# Designing a minibinder for a CULT domain-containing protein

The target is a CULT domain-containing protein from a Gammaproteobacteria bacterium.

Target sequence: MADVLDKTTRETLDPKLKDLIEPSDRPRKGYLYCATCEHVIGHVADRIEVMGAHEHAMTNPYGVTHRFACYAEAPGVDVHGGPNAADTWFPGFSWRLAYCEGCGRHMGWVFERATDSFCGLIVSQIRTE

Starting binder sequence: SRPATPLEVEILRRPIARDIQRLEKRRARLPPGSPESEEALALQRLFERIGELHGAGQITDDEAFAAHDRLADQL

This is the structural model for those sequences.
Amino acid sequence: MADVLDKTTRETLDPKLKDLIEPSDRPRKGYLYCATCEHVIGHVADRIEVMGAHEHAMTNPYGVTHRFACYAEAPGVDVHGGPNAADTWFPGFSWRLAYCEGCGRHMGWVFERATDSFCGLIVSQIRTE
Amino acid sequence: SRPATPLEVEILRRPIARDIQRLEKRRARLPPGSPESEEALALQRLFERIGELHGAGQITDDEAFAAHDRLADQL
Repeated sequence: MADVLDKTTRETLDPKLKDLIEPSDRPRKGYLYCATCEHVIGHVADRIEVMGAHEHAMTNPYGVTHRFACYAEAPGVDVHGGPNAADTWFPGFSWRLAYCEGCGRHMGWVFERATDSFCGLIVSQIRTE
Repeated sequence: SRPATPLEVEILRRPIARDIQRLEKRRARLPPGSPESEEALALQRLFERIGELHGAGQITDDEAFAAHDRLADQL
């Protein structure tokens, strides 16, 4: 019964839907991949503005400047340990280091506060197609 | 191109949901029943339908990627 309904559903699809689902050679748009191991990290649909900008260049206490873009979520990263409040670039947020789930490369940070969080992904560590 | 990984398939829901939200916000700023509002609603329904068909297993992962990509060009 279910198999018959599936076949009927495809045959009765709106012509516009049939056109939309036709095979495509186009690369998957908007995906973010680890530049080292090509593990998928996230998608540009999650890109957000924080403090008036999507991208920031911020310098840590050791004098290293990172350029990163902000995302509401980055499903392909892991975070470890508890949040740190020291030297945060974003007032009111603590941070945790974020690493690629595929290879462990440092990808950026997850910034957290009681009401919300976001992820900063280092631009040079991300490859887009 | 290579086959999508399971995580890429899972992530596809995010751009679909975001594009639906963008269209909902666009429609909220338009006069009810206007041609522009009806166009945005029609496009929103196509995004919703692709997500429904994919979630029900009635189109493949590659079909869902292609459809979303083409719909996103219309935003």

All structures and binding effects here are model predictions, not experimental measurements.

## The binder's three helices

Q: What does L46N+Q58Y+F65M+R70E do to the starting binder?

A: It is predicted to diminish binding greatly, and no reliable complex emerges. Originally, binder L46 packs against target K16 and L17, Q58 hydrogen-bonds to target D6, F65 lies against target R28 and Y31, and R70 hydrogen-bonds to the target backbone. Any of these edits could be responsible.

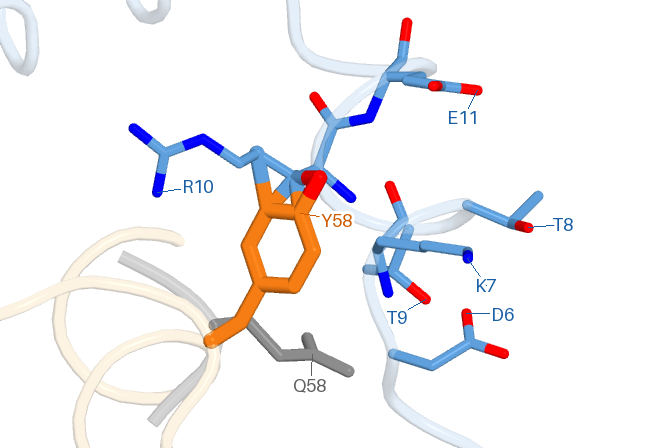
Q58Y near target D6, T9 and R10, with the old side chain gray, the new one orange and target residues blue. In every panel, a dashed line is a polar contact in that particular model; the text counts only contacts that most of the models share.

Q: How does L7Q fare in the binder's helix 1?

A: Binding is predicted to diminish, and the binder's placement becomes uncertain. Leucine rests on target V40 and P75, a nonpolar patch that probably suits a polar amide poorly.

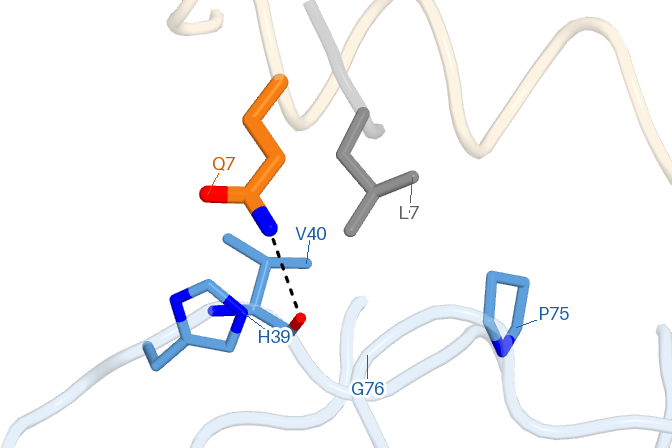
L7Q near target V40 and P75.

## Helix 3 and other contact sites

Q: What happens with R70Q in helix 3?

A: This edit is predicted to diminish binding. Arginine hydrogen-bonds to the backbone of target L20, E22 and P23, while glutamine keeps only the L20 bond, and new contacts elsewhere do not compensate. A long, positive side chain probably serves these backbone carbonyls better.

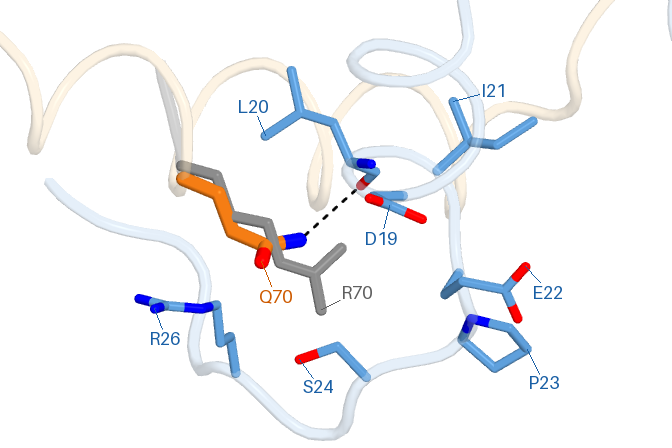
R70Q near target L20, E22 and P23.

Q: And A67E, one turn earlier?

A: Predicted binding diminishes sharply, with no dependable pose. Binder A67 packs against target L20, close enough for their backbones to hydrogen-bond. That spot likely has little room for a larger, charged side chain.

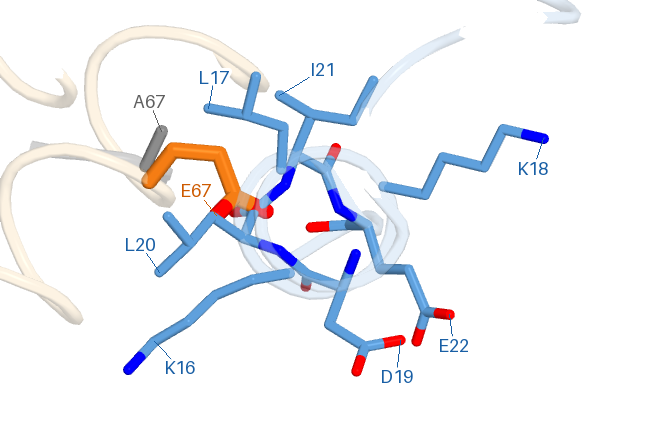
A67E, laid onto the earlier design's pose, near target L20 and I21.

Q: What comes of R18N+E63I+F65L+L71W?

A: The variant is predicted to diminish binding greatly, and the model cannot settle on a complex. It alters binder R18's hydrogen-bonding side chain at target A45, removes the charge pairing E63 with target R10, and resizes the residues on target Y31 and L20. Their effects cannot be separated.

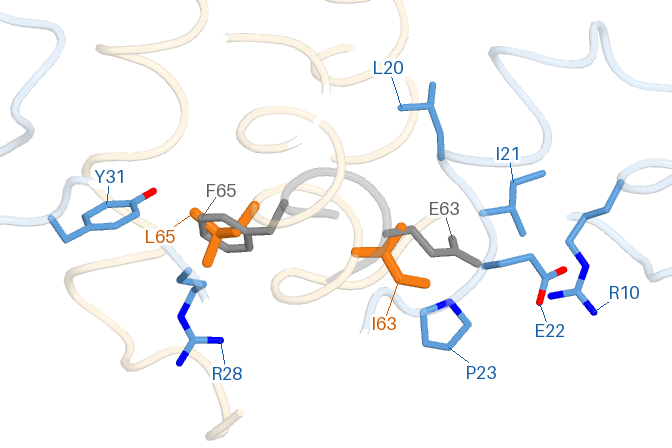
E63I and F65L near target R10, I21, R28 and Y31.

Q: What is the effect of D62F in helix 3?

A: Binding is predicted to diminish greatly, with no trustworthy placement. Binder D62 only grazes target R28, so its contacts explain little. Trading a negative charge for a bulky ring may be unfavorable beside that arginine.

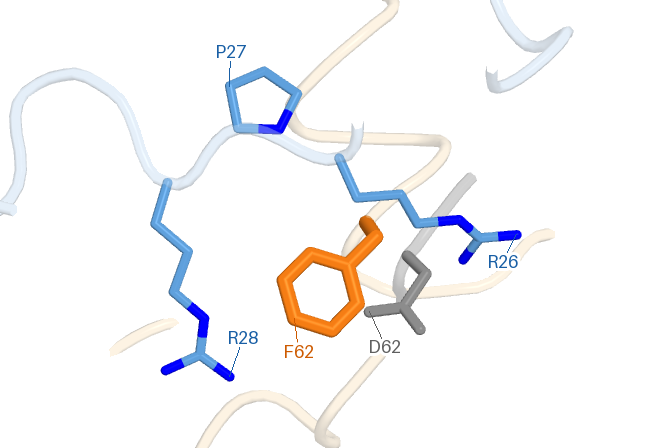
D62F near target R26, P27 and R28.

Q: How does P15N+L43I+F65L+R70K compare?

A: It is predicted to boost binding greatly and becomes the running best, carrying all four edits forward. Binder N15 hydrogen-bonds to target H43, where proline only packed. L65 stays on target Y31 but leaves R28, which now forms a salt bridge with binder E8. K70 remains positive and bonds to the backbone of target D19, L20 and E22, while position 43 still makes no lasting contact. No single edit can be credited.

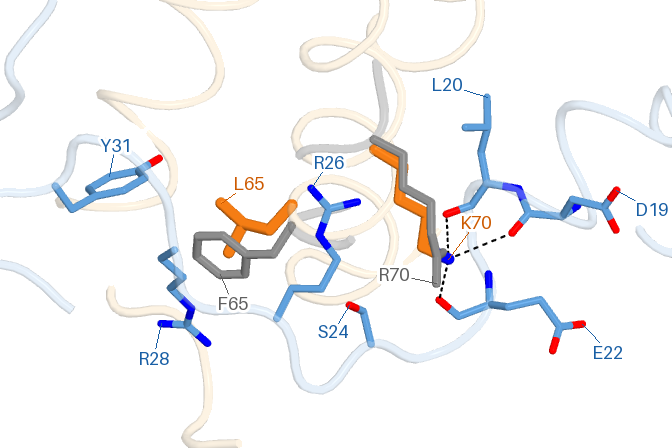
R70K and F65L near target D19, L20, E22, R28 and Y31.

## Helix 1 and the N-terminal loop

Q: What does I11M do to the running best?

A: The edit is predicted to diminish binding. Isoleucine sits against target Y31, G42 and H43, whereas methionine reaches V40 and P75 and gives up H43. A rigid, branched side chain may fit this surface better.

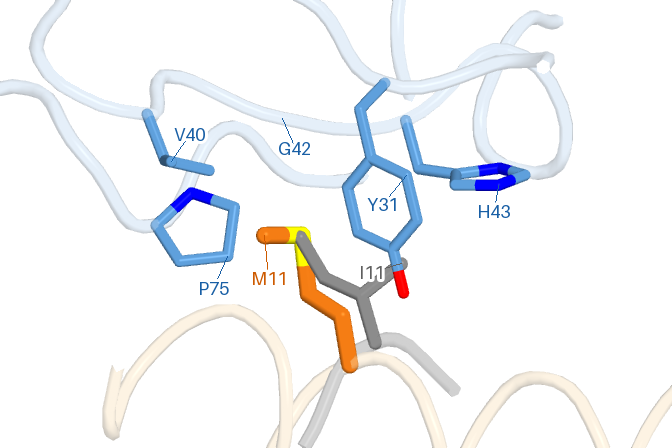
I11M among target Y31, V40, G42, H43 and P75.

Q: How about A4E in the binder's N-terminal loop?

A: Predicted binding diminishes. Alanine brushes target R28, but glutamate forms no steady contact despite its opposite charge. Binder R2 also loses its backbone hydrogen bond to target R28 and its salt bridge with target E129, suggesting that the loop shifts.

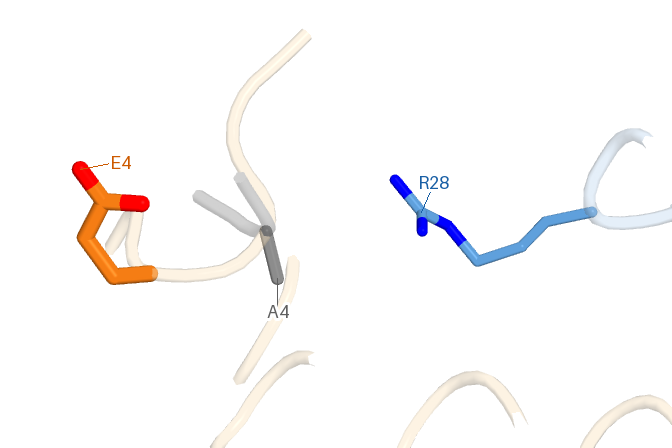
A4E near target R28.

Q: What follows from R2V in the same loop?

A: It is predicted to diminish binding. Valine keeps the backbone bond to target R28 but loses arginine's hydrogen bond and packing with target Y33, along with the E129 salt bridge. These apparently outweigh any repulsion between the two arginines.

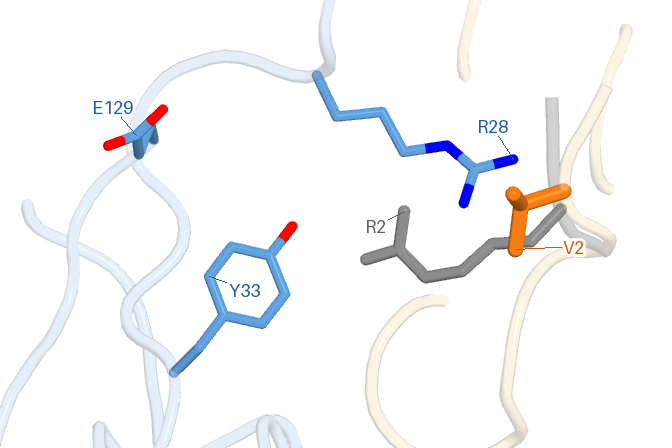
R2V near target R28, Y33 and E129.

Q: What about A4V?

A: Predicted binding is essentially unchanged, and the running best keeps A4. Like alanine, valine only skims target R28, so the added bulk seems to contribute little.

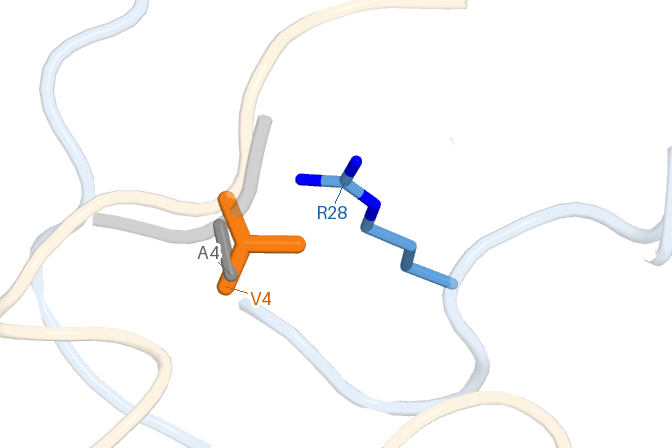
A4V near target R28.

## Contacts across the binding face

Q: What results from L7F+R49E+E63Q+A66Q?

A: Together they are predicted to diminish binding greatly. Binder F7 leaves target V40 for G76 while keeping P75, E49 puts a negative charge near target D14, and Q63 loses the salt bridge with target R10. Binder E8 also loses its hydrogen bonds to target Y31 and Y33. Q66 gains hydrogen bonds to target S24, but these do not rescue the combination.

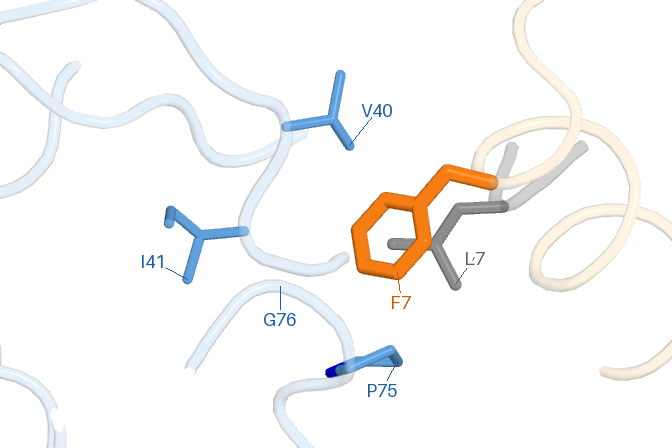
L7F near target V40, P75 and G76.

Q: How does T5D+I11V+L46F+Q74L turn out?

A: This variant is predicted to diminish binding. Binder V11 loses contact with target G42, and L74 no longer grazes target K16. However, D5 packs on target V40 and F46 extends to target L20, so the contacts give no clear explanation.

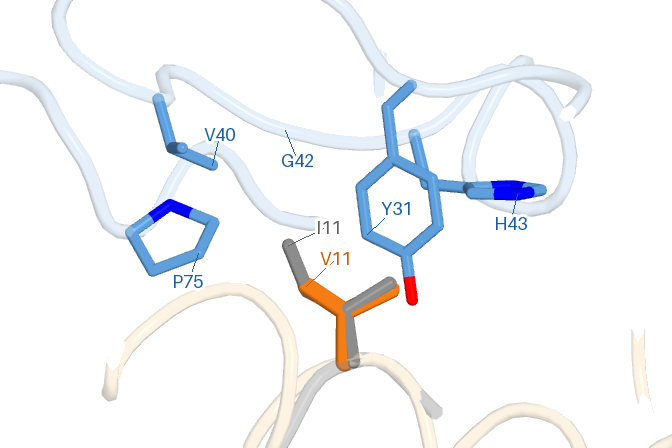
I11V near target Y31, G42 and H43.

Q: What does P3W+I11R+L53K+E63W do?

A: Binding is predicted to diminish steeply, leaving no credible pose. Charged side chains replace binder I11, against target Y31, and L53, against target L13. Tryptophans replace P3, near target R28, and E63, the partner of target R10. Charging nonpolar contacts and removing a salt bridge could each be costly.

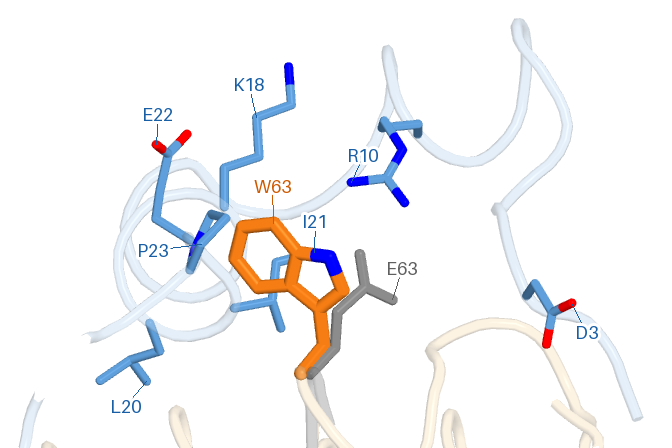
E63W, laid onto the earlier design's pose, near target R10 and I21.

Q: And L7H+R18Q+R49L+K70I?

A: The set is predicted to diminish binding greatly, with the complex unresolved. It makes binder position 7 more polar and changes R49, which rests on target L17. It also removes the charge pairing R18 with target D46 and the amine with which K70 bonds to the target backbone. Blame cannot be assigned individually.

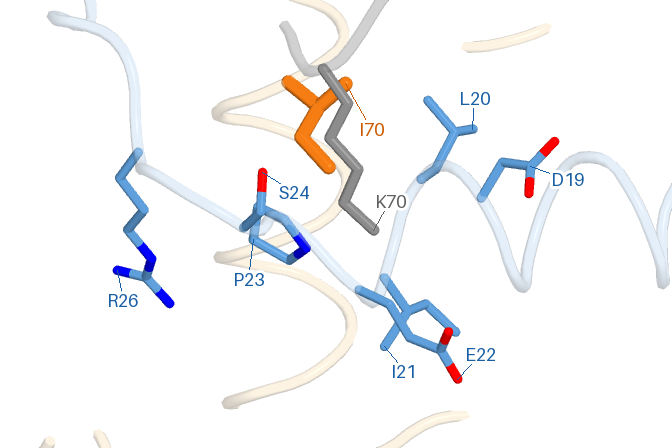
K70I near target D19, L20 and E22.

## Helix 1, helix 3 and the loop after helix 2

Q: What is the effect of E10A in helix 1?

A: It is predicted to boost binding and joins the running best. Neither side chain touches the target steadily, so the effect appears indirect. Alanine favors helices and may steady this one: binder E8 regains packing on target Y33, and L12 regains a backbone hydrogen bond to target Y31.

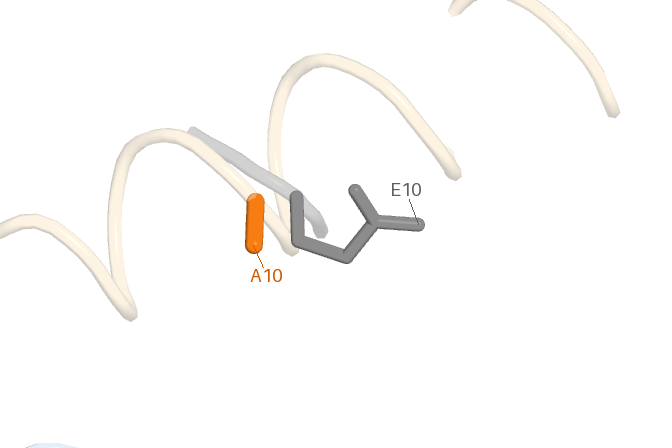
E10A, with no target residue close enough to be drawn.

Q: How does L12F+R14L+D69E+Q74V fare?

A: Predicted binding diminishes greatly, and no reliable pose remains. Binder R14 can no longer form salt bridges with target D46 and E73, and D69, which bonds to target S24 and K29, is lengthened. L12, at target Y31, and Q74, near target K16, change too, so the cause is unclear.

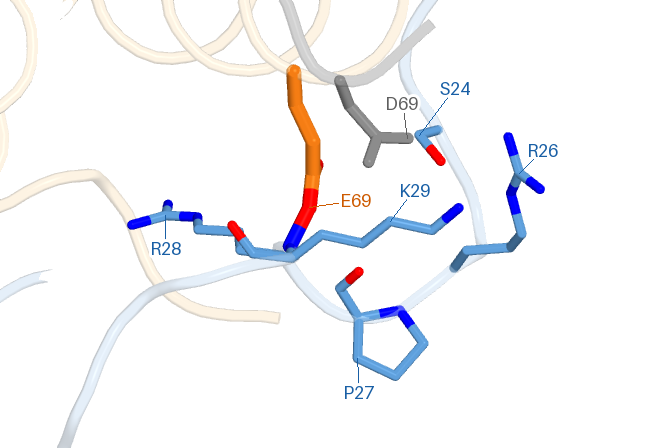
D69E near target S24, P27 and K29.

Q: What happens with T5S+E8W+L12F+N15K?

A: They are predicted to diminish binding greatly, with no convincing placement. Tryptophan cannot reproduce binder E8's salt bridge to target R28, a plausible but unisolated cause. Binder L12 bonds to target Y31 through the backbone, while T5 and N15 touch the target only lightly in the running best.

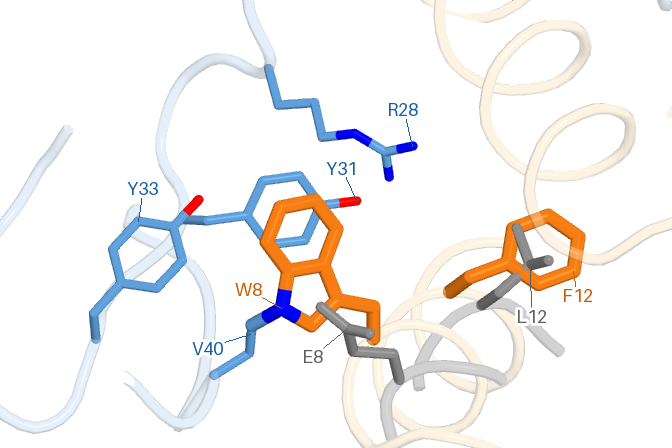
E8W and L12F near target R28, Y31, Y33 and V40.

Q: What does Q58M do in the loop after helix 2?

A: The edit is predicted to diminish binding. Methionine keeps the packing on target T9 and adds a backbone hydrogen bond to target R10, so local contacts do not explain the result. Farther away, binder A66 and D69 lose target S24, while D69 and D73 gain salt bridges with target R26.

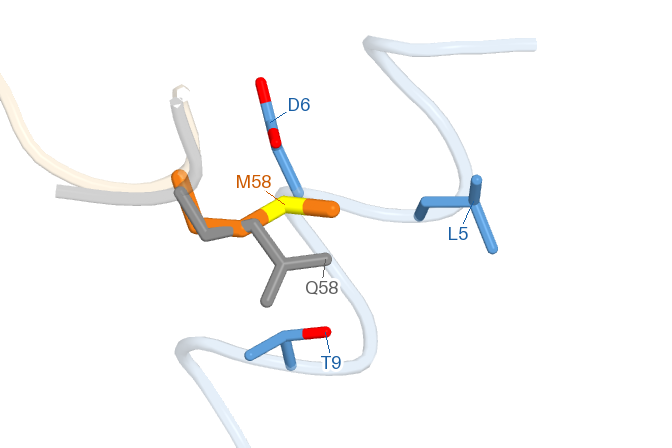
Q58M near target L5, D6 and T9.

## The whole interface

The overall best carries E10A+P15N+L43I+F65L+R70K. These edits are predicted to boost binding greatly over the start, and the modelled interface is confident.

Final binder sequence: SRPATPLEVAILRRNIARDIQRLEKRRARLPPGSPESEEALAIQRLFERIGELHGAGQITDDEALAAHDKLADQL

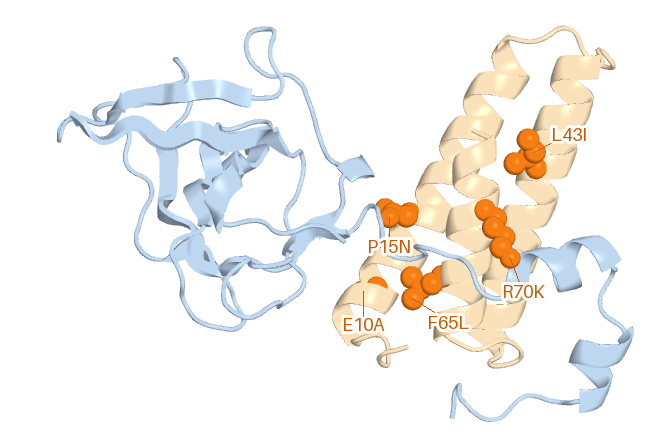
The final complex, with the target pale blue, the binder pale orange and side chains that differ from the start as orange spheres.

Against the target's strands and nearby loops, the predictions favor leucine at binder position 7, on target V40 and P75, and isoleucine at 11, on target Y31, G42 and H43. Charged residues surround them: binder R2 pairs with target E129, E8 with target R28, and R14 and R18 with target D46.

Along the target's L13 to I21 stretch, the favored design packs binder L46, I50, L53, I59 and L71 and keeps position 67 small. Binder position 70 is best long and positive, to reach the backbone around target L20. Acidic binder residues meet target R10 (E63) and K29 (D69 and D73), though these were not edited singly.

The predictions argue against glutamine at binder positions 7 and 70, methionine at 11 and 58, glutamate at 4 and 67, phenylalanine at 62, and giving up R2. They also favor alanine at position 10, which shows that a residue can matter without touching the target.